# Tuning a nanobody against a DUF4402 protein

A proline, the residue whose side chain closes into a ring with its own backbone, sits in a loop near the end of our target, a DUF4402 domain-containing protein from Alkalilimnicola ehrlichii. The binder is a nanobody. All structures and outcomes here are computed, and no experiment backs them.

Target sequence: MTKQAMHATRHTRPHTIRIRHAILAASLLMAPPAAAELTLTNTRSLAFGAFAPGNSSGSAILTPGSTRTCLGTVTCIGSTYHSASFLLEGEPASSYSLHLPEEAIMTNENNDTLLVDDLTHNAPGALDSTGTQTFNVGATLHISGSQPAGSYSGNIEITVEYE

Starting nanobody: QVQLQESGGGLVQAGDSLRLSCTTSGSISSIRAVGWFRQAPGEEREFGASIFRKGAANYADSVKGRFTISRDNAKNTVYLQMNSLKAEDTAVYYCAAVDTDLAVSPGDYDYWGQGTQVTVSS

Here is the predicted structure of the unmutated complex.
């Protein structure tokens, strides 16, 4: 699922880690126990919203709770922003590890770039008793004082695996 | 203040590979971004690829899939691996850097090397 803001956009892709299980049709053999497949679904893309550059550099911090704060000379514009949201499905009550990249980039059609780092999340690290877990991802966007106008987009790779 | 030195250019045949190096005078870990640009005779300088401090990379559409930018912080060096070279890749290749602060656009590169010639014959 892809979402773009007027001046800055981030995209996340669903990432699935699969643990295959075998179900034997013949009841004569005990199949080994198999963990439920981990399925990660991006239910809402990360959107930093829109910004006006200042006369020097600045940043926008977007928390997993969807709070946005602009720092430096950059001006936050509008109210259309939100953290990324994910639904994780798998083995009930099982522990998992979430892996986020250390940095990412967003680009416009002219290959101007915005740097994204300090990715954060509120995943508790275990699936609930029904084998589900929702969590959000936030990040920090860095904006140049001379940042060209345009719509910026990019992708991050998020991975999840059973512990 | 950052000093940049390119190396690795030369004459090759279409389809060959080359690896360019850009060595910095200071710690590369303090440099926000390093980019490779190129300029063919009579053409404007164009963006090729860039790499950020933590390894995020960006590529122009004309080189995606053929060029790979990488960094080695211990050697203060950024590499541009150029595969499947074409005659239209013939240009002077420049390394450029932004040593401070925040977002990086083509106009933000403050430090430039002298360039290294790459010539691809058909």
């Amino acid at each position: 699922m892809t979402k773009q803001a007027m001046h800055a956009t981030r995209h996340t892709r669903p990432h699935t880690i699969r643990i295959r299980h075998a179900i034997l049709a013949a009841s004569l053999l005990m199949a080994p126990p198999a963990a439920a497949e981990l399925t990660l679904t991006n239910t809402r893309s990360l959107a930093f919203g829109a910004f006006a550059p200042g006369n020097s550099s600045g940043s926008a911090i977007l928390t997993p709770g969807s709070t946005r704060t602009c720092l430096g000379t950059v001006t936050c514009i509008g109210s259309t922003y939100h953290s990324a949201s994910f639904l994780l499905e798998g083995e009930p009550a099982s522990s998992y590890s979430l892996h986020l990249p250390e940095e990412a980039i967003m680009t416009n059609e002219n290959n101007d770039t915005l740097l994204v780092d300090d990715l954060t999340h509120n995943a508790p690290g275990a699936l609930d008793s029904t084998g589900t877990q929702t969590f959000n991802v936030g990040a920090t966007l860095h904006i140049s004082g001379s940042q060209p106008a345009g719509s910026y987009s990019g992708n991050i790779e998020i991975t999840v695996e059973y512990e | 203040q950052v000093q940049l030195q390119e190396s690795g250019g030369g004459l090759v045949q279409a389809g060959d590979s080359l690896r360019l190096s850009c060595t910095t005078s200071g710690s590369i870990s303090s440099i926000r971004a390093v980019g490779w640009f190129r300029q063919a005779p009579g053409e404007e300088r164009e963006f090729g690829a860039s790499i950020f401090r933590k390894g995020a990379a960006n590529y122009a559409d004309s080189v995606k899939g053929r060029f790979t930018i990488s960094r080695d912080n211990a050697k203060n060096t950024v590499y541009l691996q150029m595969n499947s070279l074409k005659a239209e890749d013939t240009a002077v290749y420049y390394c450029a850097a932004v040593d401070t602060d925040l977002a990086v656009s083509p106009g933000d590169y403050d430090y430039w090397g002298q360039g290294t010639q790459v010539t691809v014959s058909s």

Residues are numbered sequentially along each chain, without an antibody numbering scheme. Every swap is made in the nanobody, on the best design so far, called the current lead. The starting design has no reliably predicted position on the target.

## V104L

This swap lengthens a valine in the CDR3 loop that has no established contacts. How does V104L affect predicted binding?

Result: Negatively. Neither version docks convincingly, so contacts cannot explain the drop.

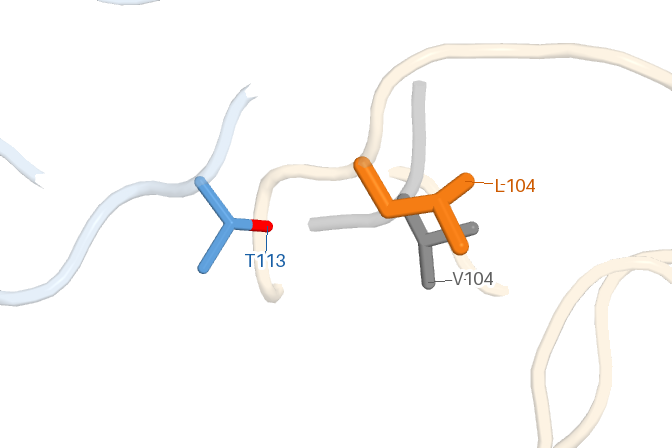
V104L near target T113, with the old side chain gray, the new one orange and target residues blue. These views use one predicted model apiece and draw its polar contacts as dashes; only those that persist from model to model count as bonds in the text.

## Y59F + A103G

Y59 in CDR2 loses its hydroxyl and A103 in CDR3 its methyl; neither has a known partner. Is Y59F + A103G predicted to improve on the current lead?

Result: No, it is a step backward. The placement stays uncertain, and the two effects cannot be separated.

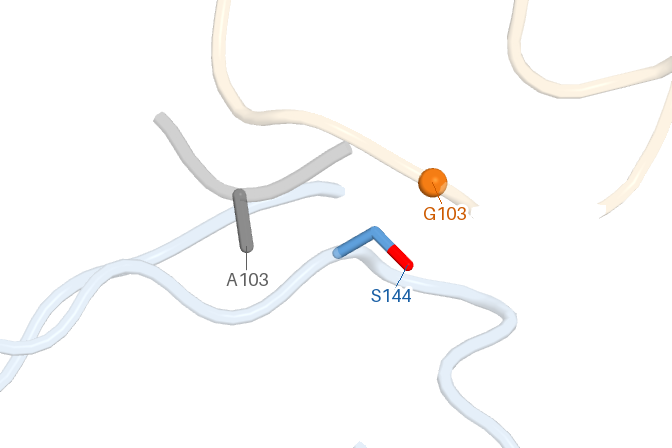
A103G near target S144.

## A56M

A small CDR2 alanine, with no dependable contacts, becomes a long, flexible methionine. Is A56M expected to increase affinity?

Result: No, a decrease is expected. No credible interface emerges to show why.

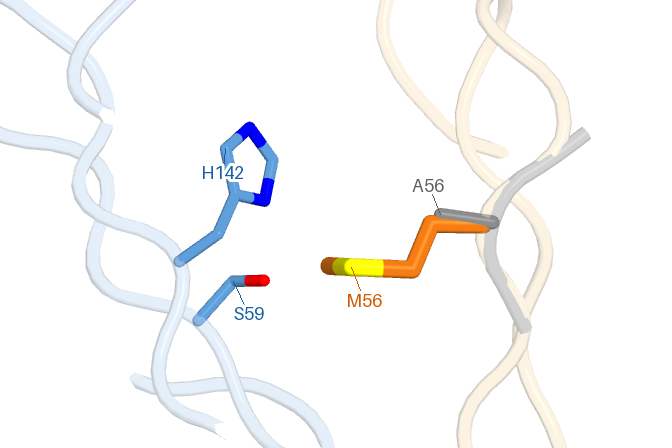
A56M near target S59 and H142.

## S105W

CDR3's S105, also without a known partner, becomes the largest aromatic residue. Does S105W improve modelled binding?

Result: No, it makes it worse. The extra hydrophobic surface does not settle the nanobody anywhere.

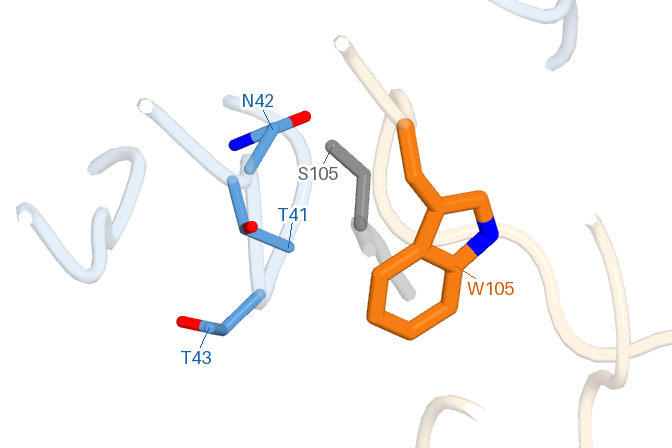
S105W near target T41, N42 and T43.

## G55Y

Tyrosine adds bulk and limits backbone freedom at G55, a CDR2 residue with no defined contacts. What does G55Y do to predicted binding?

Result: It weakens it. The docking remains unreliable and offers no explanation.

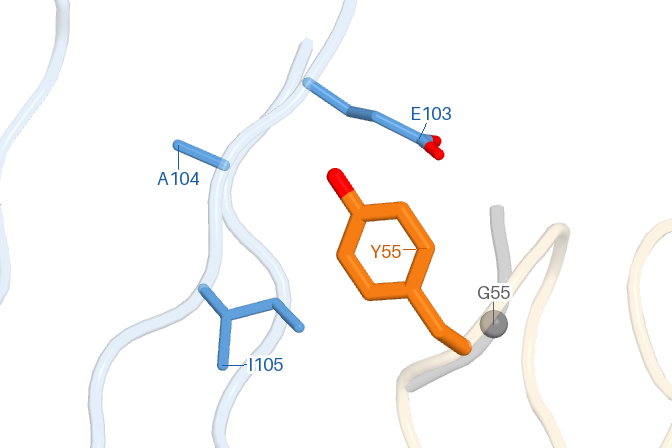
G55Y near target E103, A104 and I105.

## S105G

Here S105, still without a defined partner, loses its side chain. Is S105G predicted to beat the current lead?

Result: No, it falls behind, again with no trustworthy placement. Since tryptophan also fares worse, serine may suit this position, though such uncertain models are thin evidence.

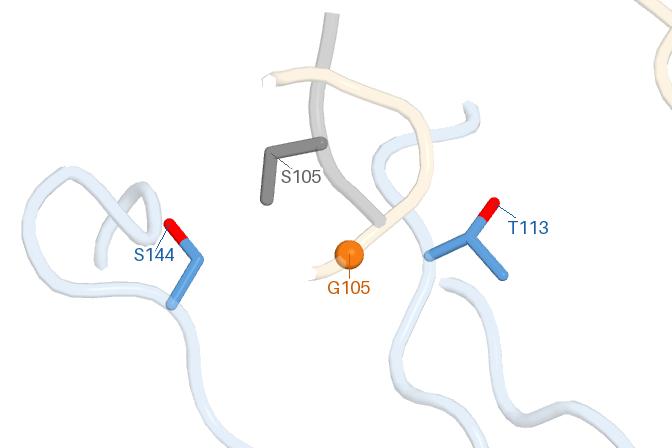
S105G near target T113 and S144.

## A103P

A103 in CDR3 has no established contacts, and proline restricts its backbone. Is A103P expected to raise affinity?

Result: Yes, an increase is expected, and this design becomes the current lead. The nanobody now docks credibly, with P103 resting against target T113 and L114. The ring probably holds CDR3 in a shape that fits this strand.

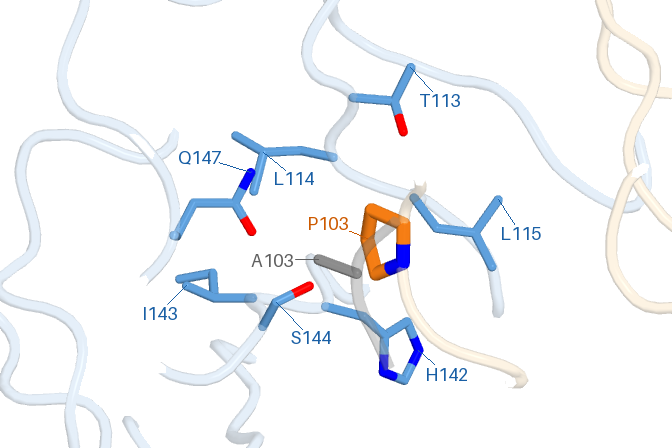
A103P near target T113, L114, L115 and S144.

## F52N + K54V

In CDR2, F52 lies against target I105 and T113, while K54 touches target E103 and makes a backbone hydrogen bond to it. Does F52N + K54V improve computed binding?

Result: No, it makes it much worse, and the defined placement is lost. Removing an aromatic ring from a hydrophobic contact, or a positive charge from beside a glutamate, could each be responsible.

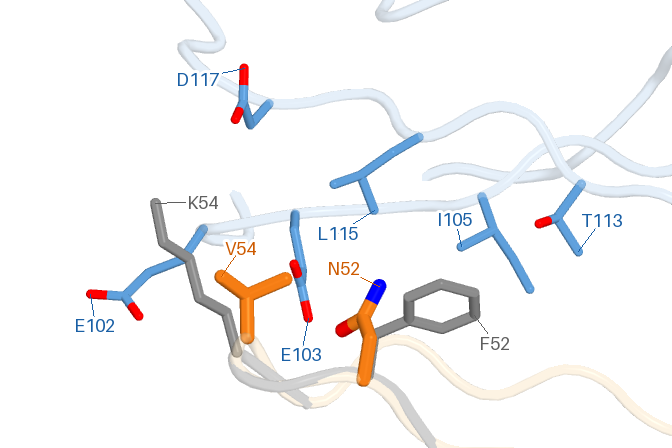
F52N + K54V overlaid near target E102, E103, I105 and T113.

## L102V + V104L

In CDR3, L102 only grazes target S144, and V104 makes a backbone hydrogen bond to target T113. How is predicted binding affected by L102V + V104L?

Result: Negatively, and the docking becomes uncertain. V104L was unfavorable alone in the starting design, so it may contribute, but L102V cannot be cleared.

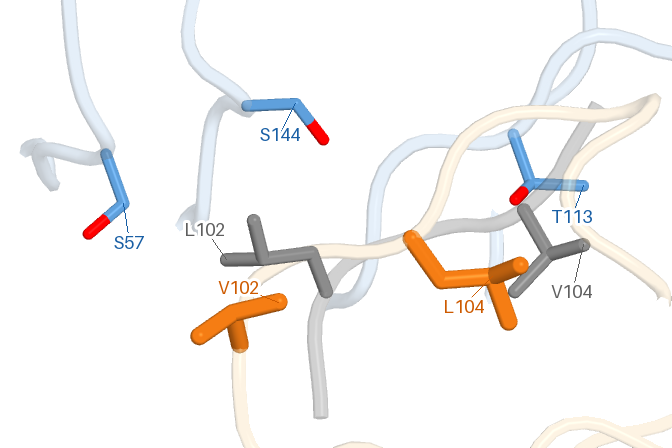
L102V + V104L overlaid near target S57, T113 and S144.

## V104Q

V104, with its backbone bond to target T113, becomes a longer, polar glutamine. Is V104Q predicted to be an improvement on the current lead?

Result: No, it is a large step backward, with no reliable placement. A backbone contact can still depend on the side chain. Valine branches close to the backbone and favors an extended shape, which may be what both glutamine and leucine fail to preserve.

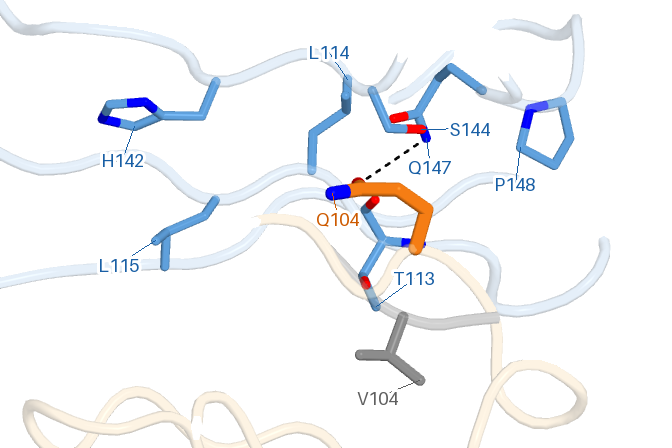
V104Q near target T113, L114, L115 and Q147.

## D101S + D108N

Two CDR3 aspartates become neutral polar residues; neither keeps a consistent contact with the target. Is D101S + D108N expected to increase affinity?

Result: Yes, a large increase is expected, and both swaps join the current lead. The new residues make no lasting contacts either. Elsewhere, however, the nanobody's N58 gains a hydrogen bond to target N111, and its P103 now meets target P148.

The site includes acidic E102, E103 and D112, so shedding negative charge may ease repulsion. A change in loop shape is also possible, and neither swap can be credited alone.

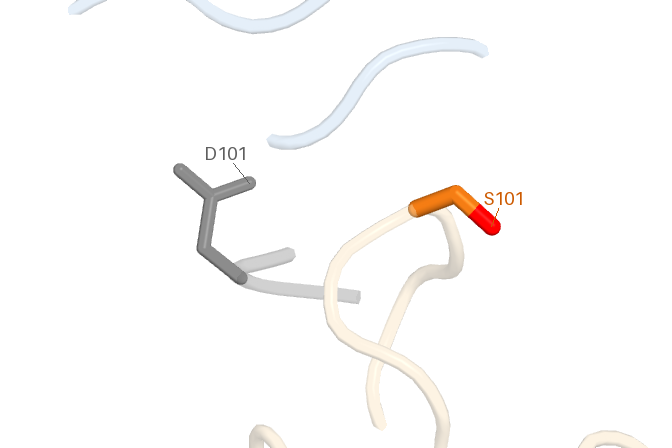
D101S, with no target residue close enough to be drawn.

## K54P

K54 in CDR2 lies against target E103 and makes a backbone hydrogen bond to it. Does K54P improve predicted binding?

Result: No, it makes it far worse, and the nanobody no longer docks reliably. Proline has no backbone NH to donate and, like the earlier valine, lacks lysine's reach and charge. Any of these losses could matter beside a glutamate.

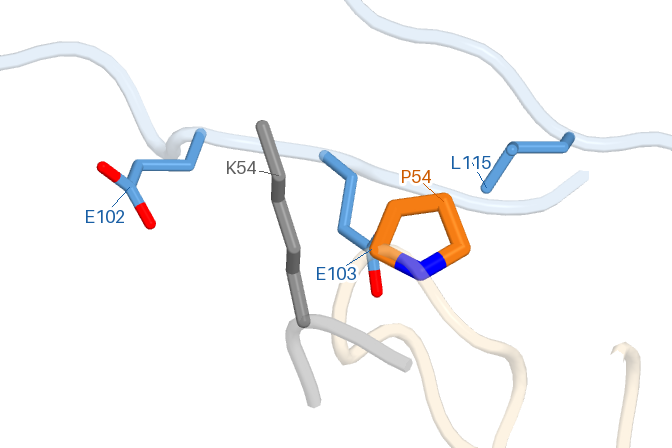
K54P overlaid near target E102, E103 and L115.

## P106D

P106 in CDR3 sits against target N111. What effect does P106D have on modelled binding?

Result: A strongly negative one, leaving no dependable placement. The swap removes a backbone constraint and puts an acid near target D112, so both flexibility and repulsion are plausible causes.

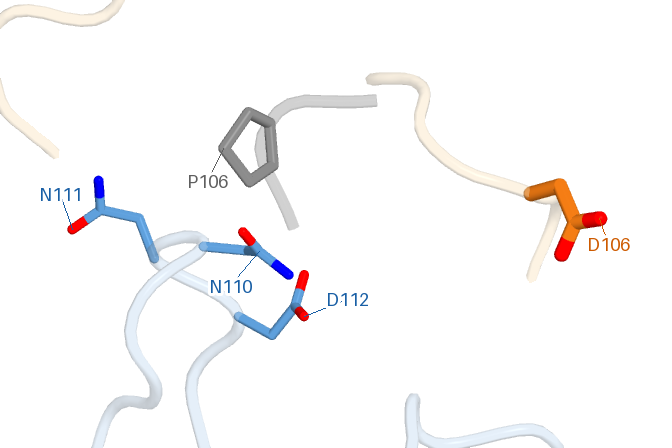
P106D overlaid near target N110, N111 and D112.

## P103L

CDR3's P103 now nestles against target S144, Q147 and P148. Is P103L predicted to outdo the current lead?

Result: No, it falls far behind, and its placement is uncertain. Leucine is hydrophobic too, so that property is apparently not enough. Proline's advantage over both alanine and leucine suggests that the compact, rigid ring matters.

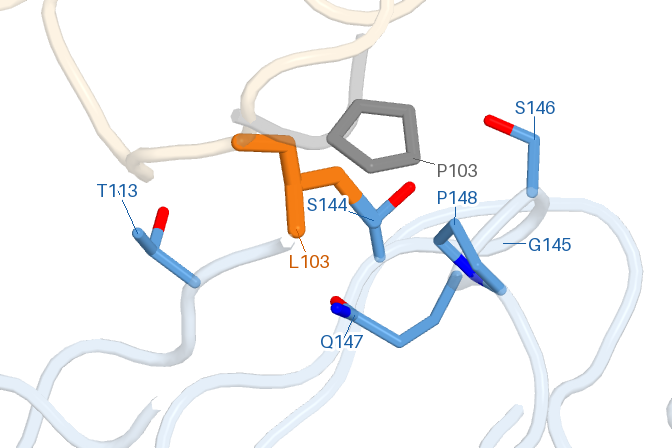
P103L near target S144, S146, Q147 and P148.

## F52T

F52 in CDR2 covers target I105, T113 and L115. Is T at this position, the swap F52T, expected to increase affinity?

Result: No, a steep decrease is expected, and the docking loses definition. Threonine is probably too small and polar to cover this largely hydrophobic patch. The same reasoning fits asparagine in the earlier paired swap.

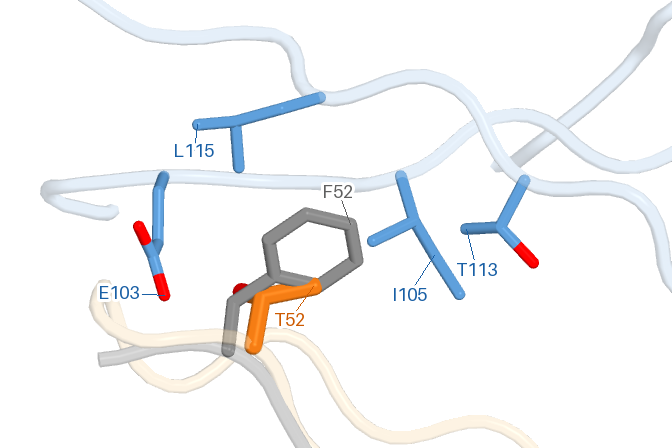
F52T overlaid near target E103, I105, T113 and L115.

## N58T

N58 in CDR2 touches target I105 and T107 and hydrogen bonds to target N111. Does N58T improve computed binding?

Result: Yes, and this design becomes the current lead. T58 keeps the contacts with I105 and T107 but gives up the bond to N111. Its methyl group may suit the isoleucine better than an amide does, outweighing a hydrogen bond that water could replace.

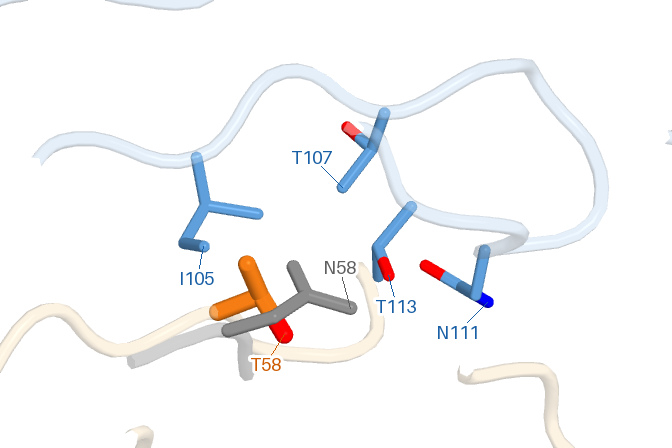
N58T near target I105, T107, N111 and T113.

## S105D

S105 in CDR3 touches target D112 and hydrogen bonds to it. How does S105D affect predicted binding?

Result: Very negatively, with no convincing placement left. Serine can donate a hydrogen bond to D112, whereas another aspartate would probably repel it. Glycine and tryptophan, tried before the docking settled, also lack that small hydroxyl side chain.

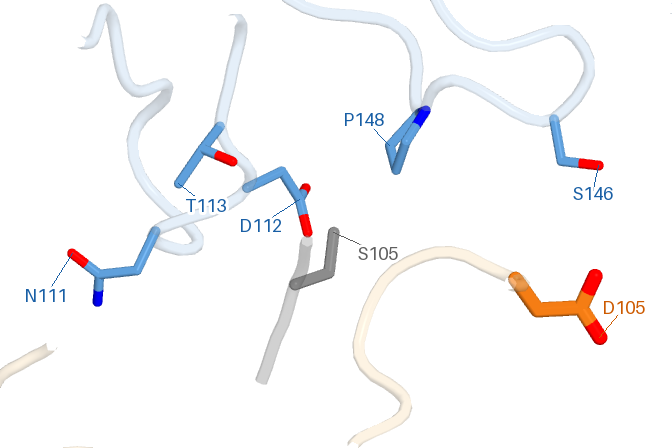
S105D overlaid near target N111, D112 and T113.

## The best design

The best design carries N58T + D101S + A103P + D108N. It is predicted to bind far better than the start, with a confidently modelled interface.

Final nanobody: QVQLQESGGGLVQAGDSLRLSCTTSGSISSIRAVGWFRQAPGEEREFGASIFRKGAATYADSVKGRFTISRDNAKNTVYLQMNSLKAEDTAVYYCAAVDTSLPVSPGNYDYWGQGTQVTVSS

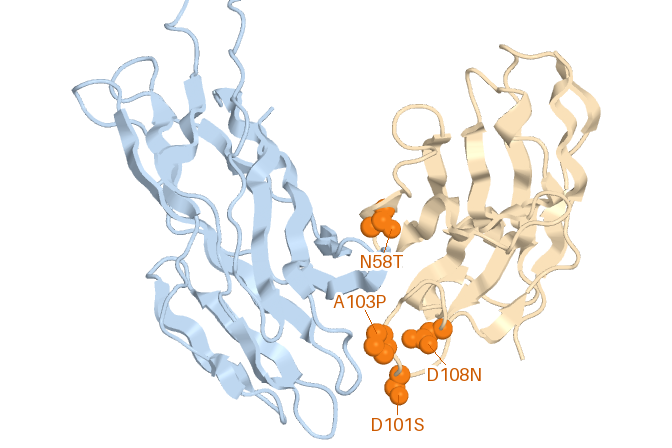
The whole final complex, with the target pale blue, the binder pale orange and the side chains that differ from the start as orange spheres.

## What this target wants

On the CDR2 side, the predictions favor a large hydrophobic ring at nanobody position 52 against target I105 and T113, and threonine over asparagine at 58 against target I105 and T107. The nanobody's K54, G55 and A56 make backbone hydrogen bonds to target E103. Lysine is favored at 54, and the evidence for staying small at 55 and 56 is more tentative.

In CDR3, they favor a rigid proline at 103 against target S144, S146, Q147 and P148, and valine at 104, which pairs backbone to backbone with target T113. Position 105 does best with a small hydrogen bond donor for target D112. Proline is favored at 106 against target N111, which the nanobody's framework F47 also touches.

The models argue against small polar residues at 52, proline at 54, longer side chains at 103 or 104, and aspartate at 105 or 106. They also favor neutralizing 101 and 108 together, which suggests keeping negative charge away from this acidic site, even at positions that make no lasting contact with it.